# Fitting a minibinder to TsaE

A valine sits at the middle of this binding site, on a helix that mixes hydrophobic side chains with lysines, an arginine and an aspartate. The target is the tRNA threonylcarbamoyladenosine biosynthesis protein TsaE from Blochmannia, and the binder is an 83-residue helical minibinder. Every structure and binding verdict here comes from computation, not from experiment.

Target sequence: MMKKYVLVLSDELKTLSLGATLASVCVQGCVIYLNGYVGSGKSVFCKGFLHALGHNGHIHSPTYTLIESYILKHWRVCHFDFYRLISSEELENMGIRDYFDGRTICLIEWPKQGMGILPKEDISVTINYHDHKESRQVIIKSFSNLGHKMLDALLVRWKLDA

Starting binder: HSSPELSEEEAELIKENLKFFREVAAKYKGYSKKVDKLIKKLRKLEKKIEKEMKKGKPNAKKVQKLAKKFYDALKELAGAILQ

The predicted pose of the binder on its target:
Amino acid sequence: MMKKYVLVLSDELKTLSLGATLASVCVQGCVIYLNGYVGSGKSVFCKGFLHALGHNGHIHSPTYTLIESYILKHWRVCHFDFYRLISSEELENMGIRDYFDGRTICLIEWPKQGMGILPKEDISVTINYHDHKESRQVIIKSFSNLGHKMLDALLVRWKLDA
Amino acid sequence: HSSPELSEEEAELIKENLKFFREVAAKYKGYSKKVDKLIKKLRKLEKKIEKEMKKGKPNAKKVQKLAKKFYDALKELAGAILQ
Repeated sequence: MMKKYVLVLSDELKTLSLGATLASVCVQGCVIYLNGYVGSGKSVFCKGFLHALGHNGHIHSPTYTLIESYILKHWRVCHFDFYRLISSEELENMGIRDYFDGRTICLIEWPKQGMGILPKEDISVTINYHDHKESRQVIIKSFSNLGHKMLDALLVRWKLDA
Repeated sequence: HSSPELSEEEAELIKENLKFFREVAAKYKGYSKKVDKLIKKLRKLEKKIEKEMKKGKPNAKKVQKLAKKFYDALKELAGAILQ
């Protein structure tokens, strides 16, 4: 059963913080969809997410490579971007299903391009433009029992830290 | 003594967080021994906070101290839910 929460973020620092907070509730391998138009703040969100998991180096966009993998202290994180994906057959050819092993944190941008092959997400995050140029509306949905627990924990931490 | 008064904004935030706790507690009651222990602790703190806030002159420092203990326990509850 799907759960949904809507947040308004006043600026880019809040987007960075939300990414970090979602990372803090990743306690096992999971699948996170990340939606939003180009320039909506997805890369800022991913920066906060990866930094919170211990990545301190450059963050390379997976738009051209499809996947960027990070082997961090406690986690393997795979950041996917399917913006340039031509067919779902490309995903099969790369062995995409091997990444969904229950031990990897999967952060997937443009997931619609892989519809039919990608696993069901635990969490989806949608970042939309809002009232003025720096503000964003973020819709967070949870779909699995793991996702529901993650969302509830995220909201606790977000309300207490934000 | 007006300096230590609880602002309307702070009071509303505390009330919102108490309401949010009740929703989480209803959902996760019975989930584990640790979750139930934390819910029990949080309910005791909730009662103390509400009692102080209902006074004609609530002590802001006392409410703030209780709220911090409540928020710390709520963070522990979030961790226990994830297990």

The binder's first helix lays Phe20 against the target's central Val156 and directs Lys27 and Tyr28 at target Asp152, while Tyr31 in the following loop hydrogen-bonds to target Lys149. Its third helix follows the target from Leu160 to a patch around Val25, Val27 and Met150. Each candidate mutates the incumbent, the best binder so far, and is compared with it.

## 1. What do N17G and Y71I do?

Prediction: N17G with Y71I gives far lower predicted affinity, and the starting design remains the incumbent.

Binder Asn17 only grazes target Lys159 and Leu160, while binder Tyr71 rests against that leucine. The candidate cannot be placed reliably, so its contacts are unknown. Glycine may loosen the first helix, or branched isoleucine may fit poorly.

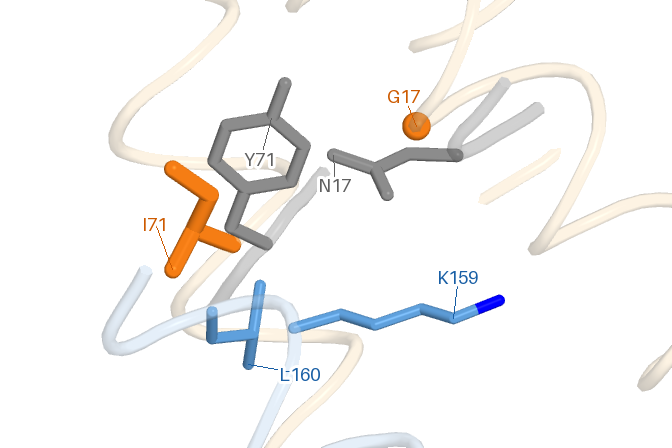
Y71I and N17G near target Lys159 and Leu160, with old side chains gray, new ones orange and target residues blue. Throughout, dashed lines are the polar contacts of just the one model drawn; the text follows the consensus of the predictions, so the two can differ.

## 2. How do K27A and A78M fare?

Prediction: K27A with A78M is computed to be strongly unfavorable, and neither is kept.

Binder Lys27 forms a salt bridge with target Asp152, which alanine cannot make. Binder Ala78 nestles against target Ala153 and Val156, where methionine may be too bulky. No dependable complex emerges to distinguish these explanations.

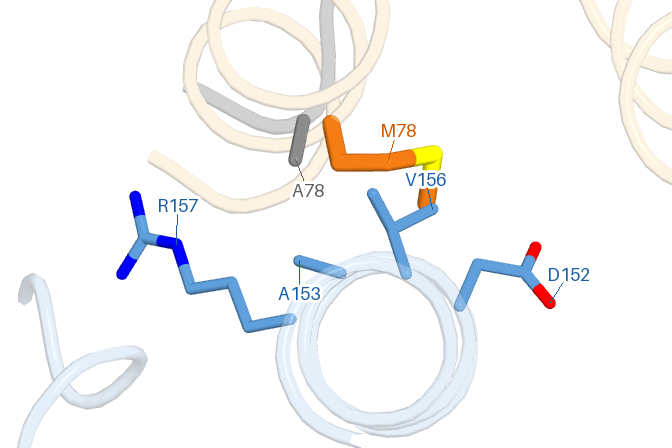
A78M, overlaid on the earlier pose, by target Asp152, Ala153, Val156 and Arg157.

## 3. What follows from F20M and K75M?

Prediction: F20M and K75M leave predicted affinity about level, so the incumbent stays.

Binder Phe20 contacts target Leu155, Val156 and Lys159; methionine keeps the last two and trades Leu155 for Leu160. On the third helix, Met75 retains lysine's contact with target Leu160 and adds Arg157, while binder Tyr71 gains a hydrogen bond to target Asp161. Added contacts need not bring a net gain.

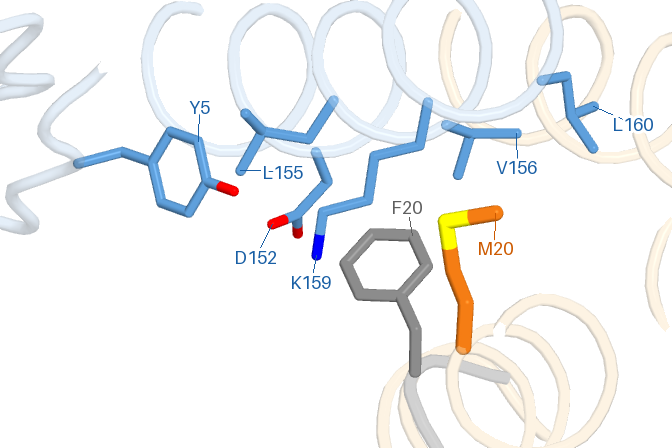
F20M among target Leu155, Val156, Lys159 and Leu160.

## 4. What is the effect of S3E and M53L?

Prediction: S3E with M53L is computed to be roughly neutral and is not carried forward.

Binder position 3 lies in a loop and position 53 in the second helix. Neither holds a lasting contact with the target before or after mutation, which probably explains the indifference.

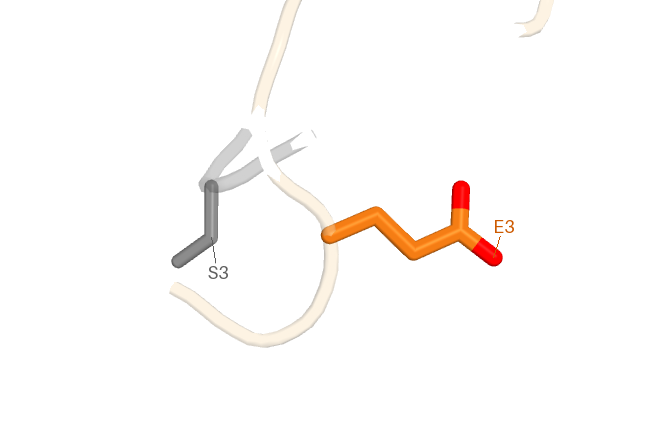
S3E, with the old binder overlaid on the new pose and no target residue close enough to draw.

## 5. How do F20Q and L82I compare with the incumbent?

Prediction: With F20Q and L82I, predicted affinity is lower, and both are dropped.

Glutamine puts a polar amide where binder Phe20 meets target Leu155 and Val156. Binder Leu82, near the end of the third helix, fits among target Val25, Val27, Lys149, Met150 and Ala153; isoleucine branches closer to the backbone and may fill that space poorly. The candidate's placement is uncertain, and either mutation could be responsible.

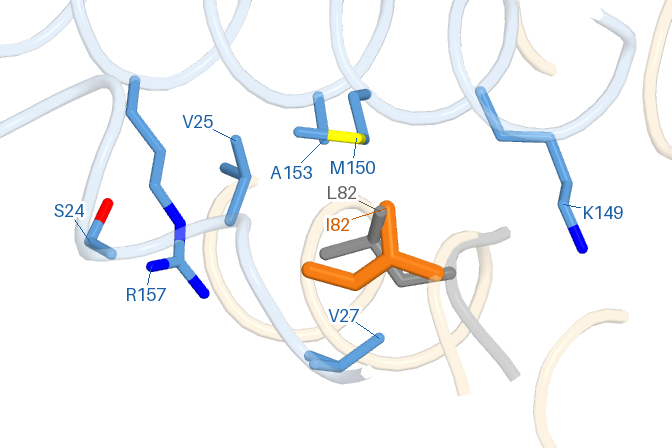
L82I beside target Val25, Val27, Lys149, Met150 and Ala153.

## 6. What happens with F20A, K27R and L74F?

Prediction: F20A, K27R and L74F are together computed to be unfavorable, and the incumbent holds.

Alanine removes the binder's ring beside target Val156. Arginine keeps a positive charge near both Asp152 and Lys3 of the target, and phenylalanine enlarges binder Leu74, which leans on target Val156 and Leu160. A gap at 20 or crowding at 74 is plausible, but there is no trustworthy structure to check.

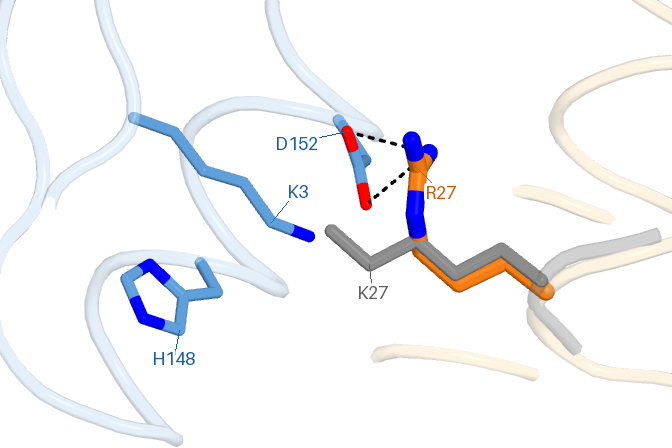
K27R near target Lys3, His148 and Asp152.

## 7. What comes of V24I and Y71W?

Prediction: Predicted affinity is essentially unchanged by V24I and Y71W, and neither is adopted.

In the first helix, Ile24 reaches target Asp152, whereas Val24 has no persistent partner. Binder Trp71 lies against target Leu160 just as tyrosine does, so the larger ring appears to offer little.

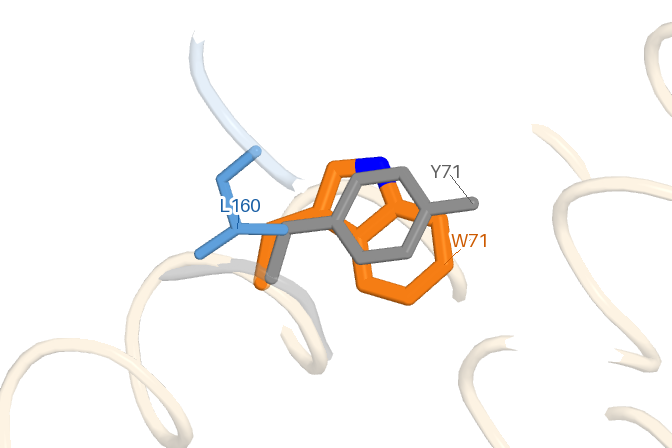
Y71W next to target Leu160.

## 8. How does the design respond to F20L and L74M?

Prediction: F20L with L74M gives higher predicted affinity, and this candidate becomes the incumbent.

Binder Leu20 keeps target Val156 and Lys159 but gives up Leu155. Binder Met74 keeps target Val156 and lets go of Leu160. These losses do not explain the gain by themselves; perhaps the two aliphatic side chains settle more comfortably around the valine.

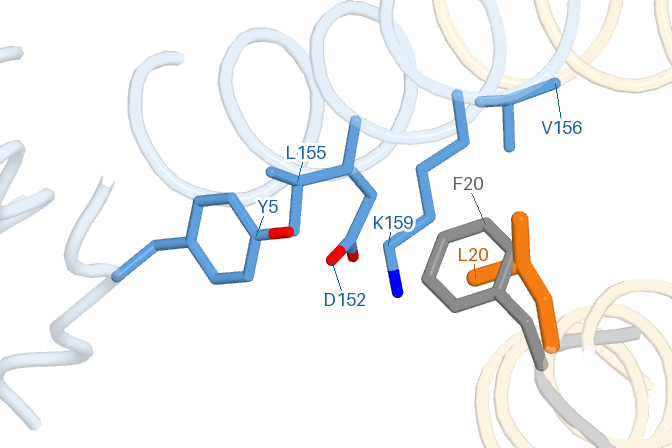
F20L with target Tyr5, Asp152, Leu155, Val156 and Lys159.

## 9. What do N17H and K75L do?

Prediction: N17H with K75L is computed to be favorable, and both join the incumbent.

Where binder Asn17 only skims the surface, His17 rests on target Leu160 and hydrogen-bonds to its backbone. Binder Leu75 also touches that leucine, though it forfeits lysine's salt bridge to target Asp161. Elsewhere in the binder, Tyr71 gains a hydrogen bond to that aspartate, Met74 shifts from target Val156 to Leu160, and Tyr28 loses contact with target Lys149. Better enclosure of Leu160 may account for the pair's benefit.

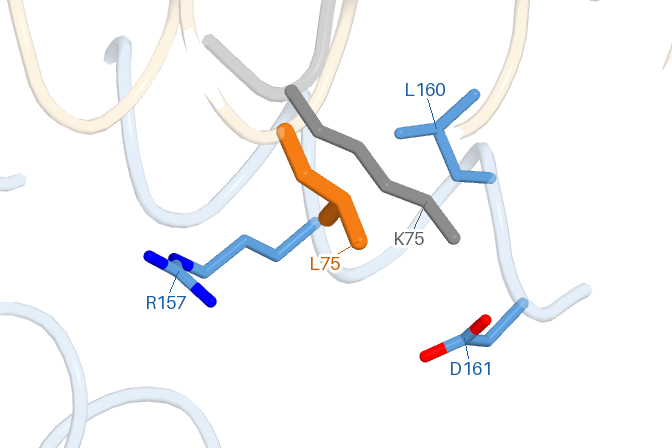
K75L beside target Arg157, Leu160 and Asp161.

## 10. How do L13M and I81E fare?

Prediction: Predicted affinity is much lower with L13M and I81E, so both are discarded.

Binder Leu13, in the first helix, has no regular target partner, while Ile81, in the third, lies against target Lys149. Glutamate might seem a natural match for lysine, yet no reliable complex results. The contact may depend on lysine's hydrocarbon stem, although an effect of Met13 cannot be excluded.

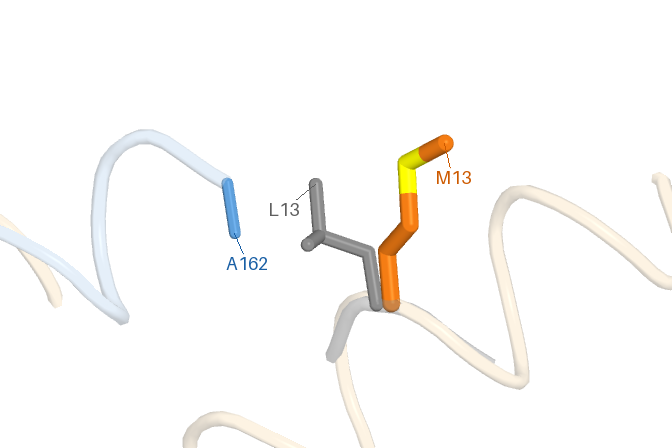
L13M, superimposed on the earlier pose, near target Ala162.

## 11. What is the effect of A78K and L82I?

Prediction: A78K with L82I is computed to be highly unfavorable, leaving the incumbent in place.

Lysine brings length and charge to the spot where binder Ala78 meets target Ala153 and Val156, and isoleucine again reshapes the side chain facing target Val25 and Val27. The binding arrangement is unresolved. Crowding at 78 would agree with candidate 2, but L82I also appears in unfavorable candidate 5.

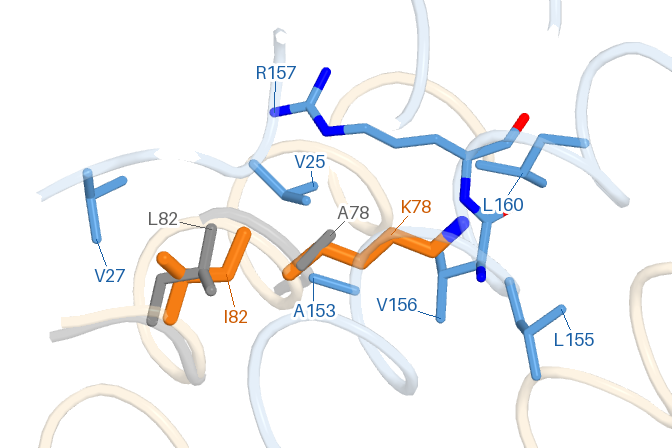
A78K and L82I, overlaid on the earlier pose, with target Val25, Val27, Ala153 and Val156.

## 12. What follows from L75E, A78T and I81L?

Prediction: L75E, A78T and I81L give far lower predicted affinity, and none is retained.

All three alter the third helix, at its contacts with target Leu160, the Ala153 and Val156 pair, and Lys149, respectively. The new contacts cannot be assigned with confidence. Even threonine may be too large at 78, though the charge at 75 or the changed branching at 81 could also matter.

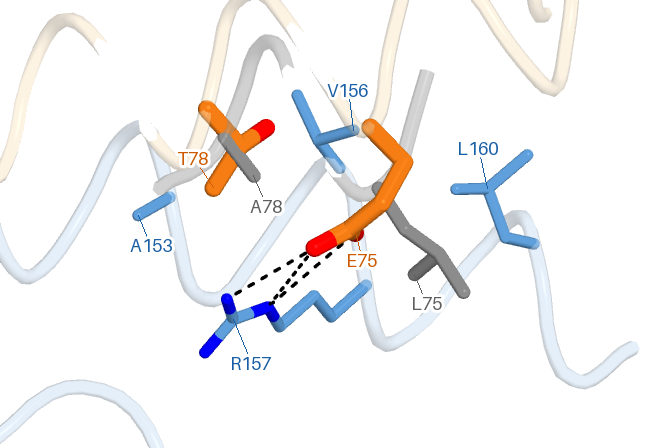
A78T and L75E by target Ala153, Val156, Arg157 and Leu160.

## 13. What happens with S3P, V24L and Y71S?

Prediction: With S3P, V24L and Y71S, predicted affinity is higher, and all three carry forward.

Binder Val24 just brushes target Val156, whereas Leu24 settles against Asp152. Binder Ser71 still touches target Leu160 but loses the hydrogen bond to Asp161, and Pro3 stays off the interface. Binder Met74 regains target Val156, Leu75 moves from target Leu160 to Arg157, Leu20 leaves target Lys159, and His17 loses its backbone hydrogen bond.

The helices may be seating better overall. Reaching Asp152 is not a sufficient explanation, since Ile24 does so in candidate 7 without a gain.

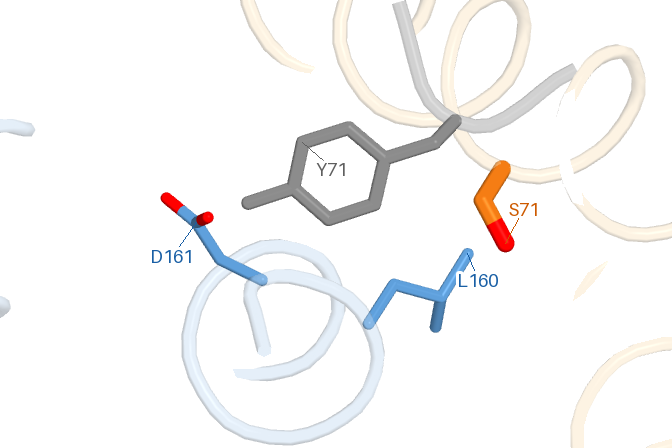
Y71S near target Leu160 and Asp161.

## 14. What comes of L20F and K27N?

Prediction: L20F with K27N makes little difference to predicted affinity, and the incumbent stands.

Binder Leu20 touches only target Val156, while phenylalanine also reaches Leu155, Lys159 and Leu160. Binder Asn27 gives up the salt bridge to target Asp152 but removes a positive charge beside target Lys3, which it scarcely contacts. These effects may offset each other.

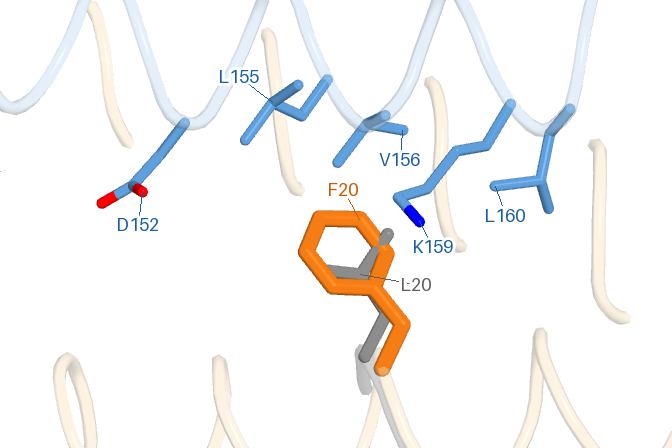
L20F among target Asp152, Leu155, Val156, Lys159 and Leu160.

## 15. How does the design respond to L13T and K27D?

Prediction: L13T with K27D is computed to be favorable, giving a new incumbent.

The charge reversal swaps partners: binder Asp27 forms a salt bridge with target Lys3 and now has target Asp152 as its like-charged neighbor. Binder Tyr31 also gains packing against target Lys149. Thr13, like the leucine before it, makes no sustained contact, so the new bridge is the likelier cause, though it is not tested alone.

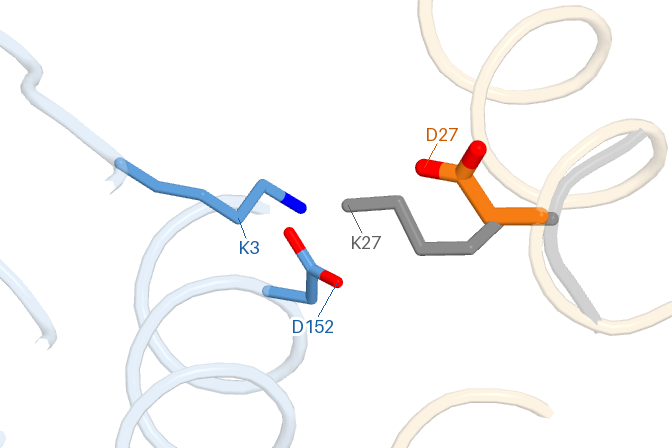
K27D with target Lys3 and Asp152.

## The resulting design

Candidate 15 is the best overall, with far higher predicted affinity than the start. It carries S3P, L13T, N17H, F20L, V24L, K27D, Y71S, L74M and K75L.

Final binder: HSPPELSEEEAETIKEHLKLFRELAADYKGYSKKVDKLIKKLRKLEKKIEKEMKKGKPNAKKVQKLAKKFSDAMLELAGAILQ

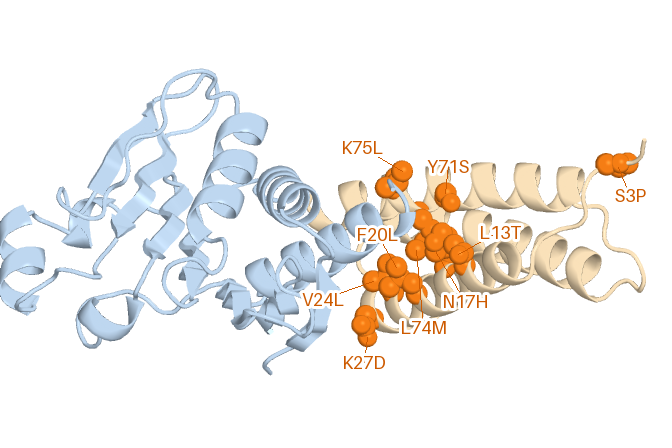
The final complex, with the target pale blue, the binder pale orange and side chains that differ from the start as orange spheres.

## What does this target want from a binder?

The predictions favor hydrophobic cover for target Val156 and Leu160, supplied by binder Leu20, Met74 and Leu75, with His17 alongside. Position 71 needs no aromatic ring. Around target Asp152 and Lys149, the best design uses Leu24 for packing and keeps the hydrogen-bonding Tyr28 and Tyr31, neither of which is varied. At binder position 27, an acid facing target Lys3 appears preferable to lysine.

On the third helix, the predictions favor keeping small Ala78 against target Ala153 and Val156, hydrophobic Ile81 along target Lys149, and Leu82 in the patch around target Val25 and Val27. Every candidate that changes one of these loses predicted affinity, though always with other mutations present. With that caveat, they argue against larger residues at 78, glutamate at 81, isoleucine at 82, glycine at 17, and tiny or polar side chains at 20.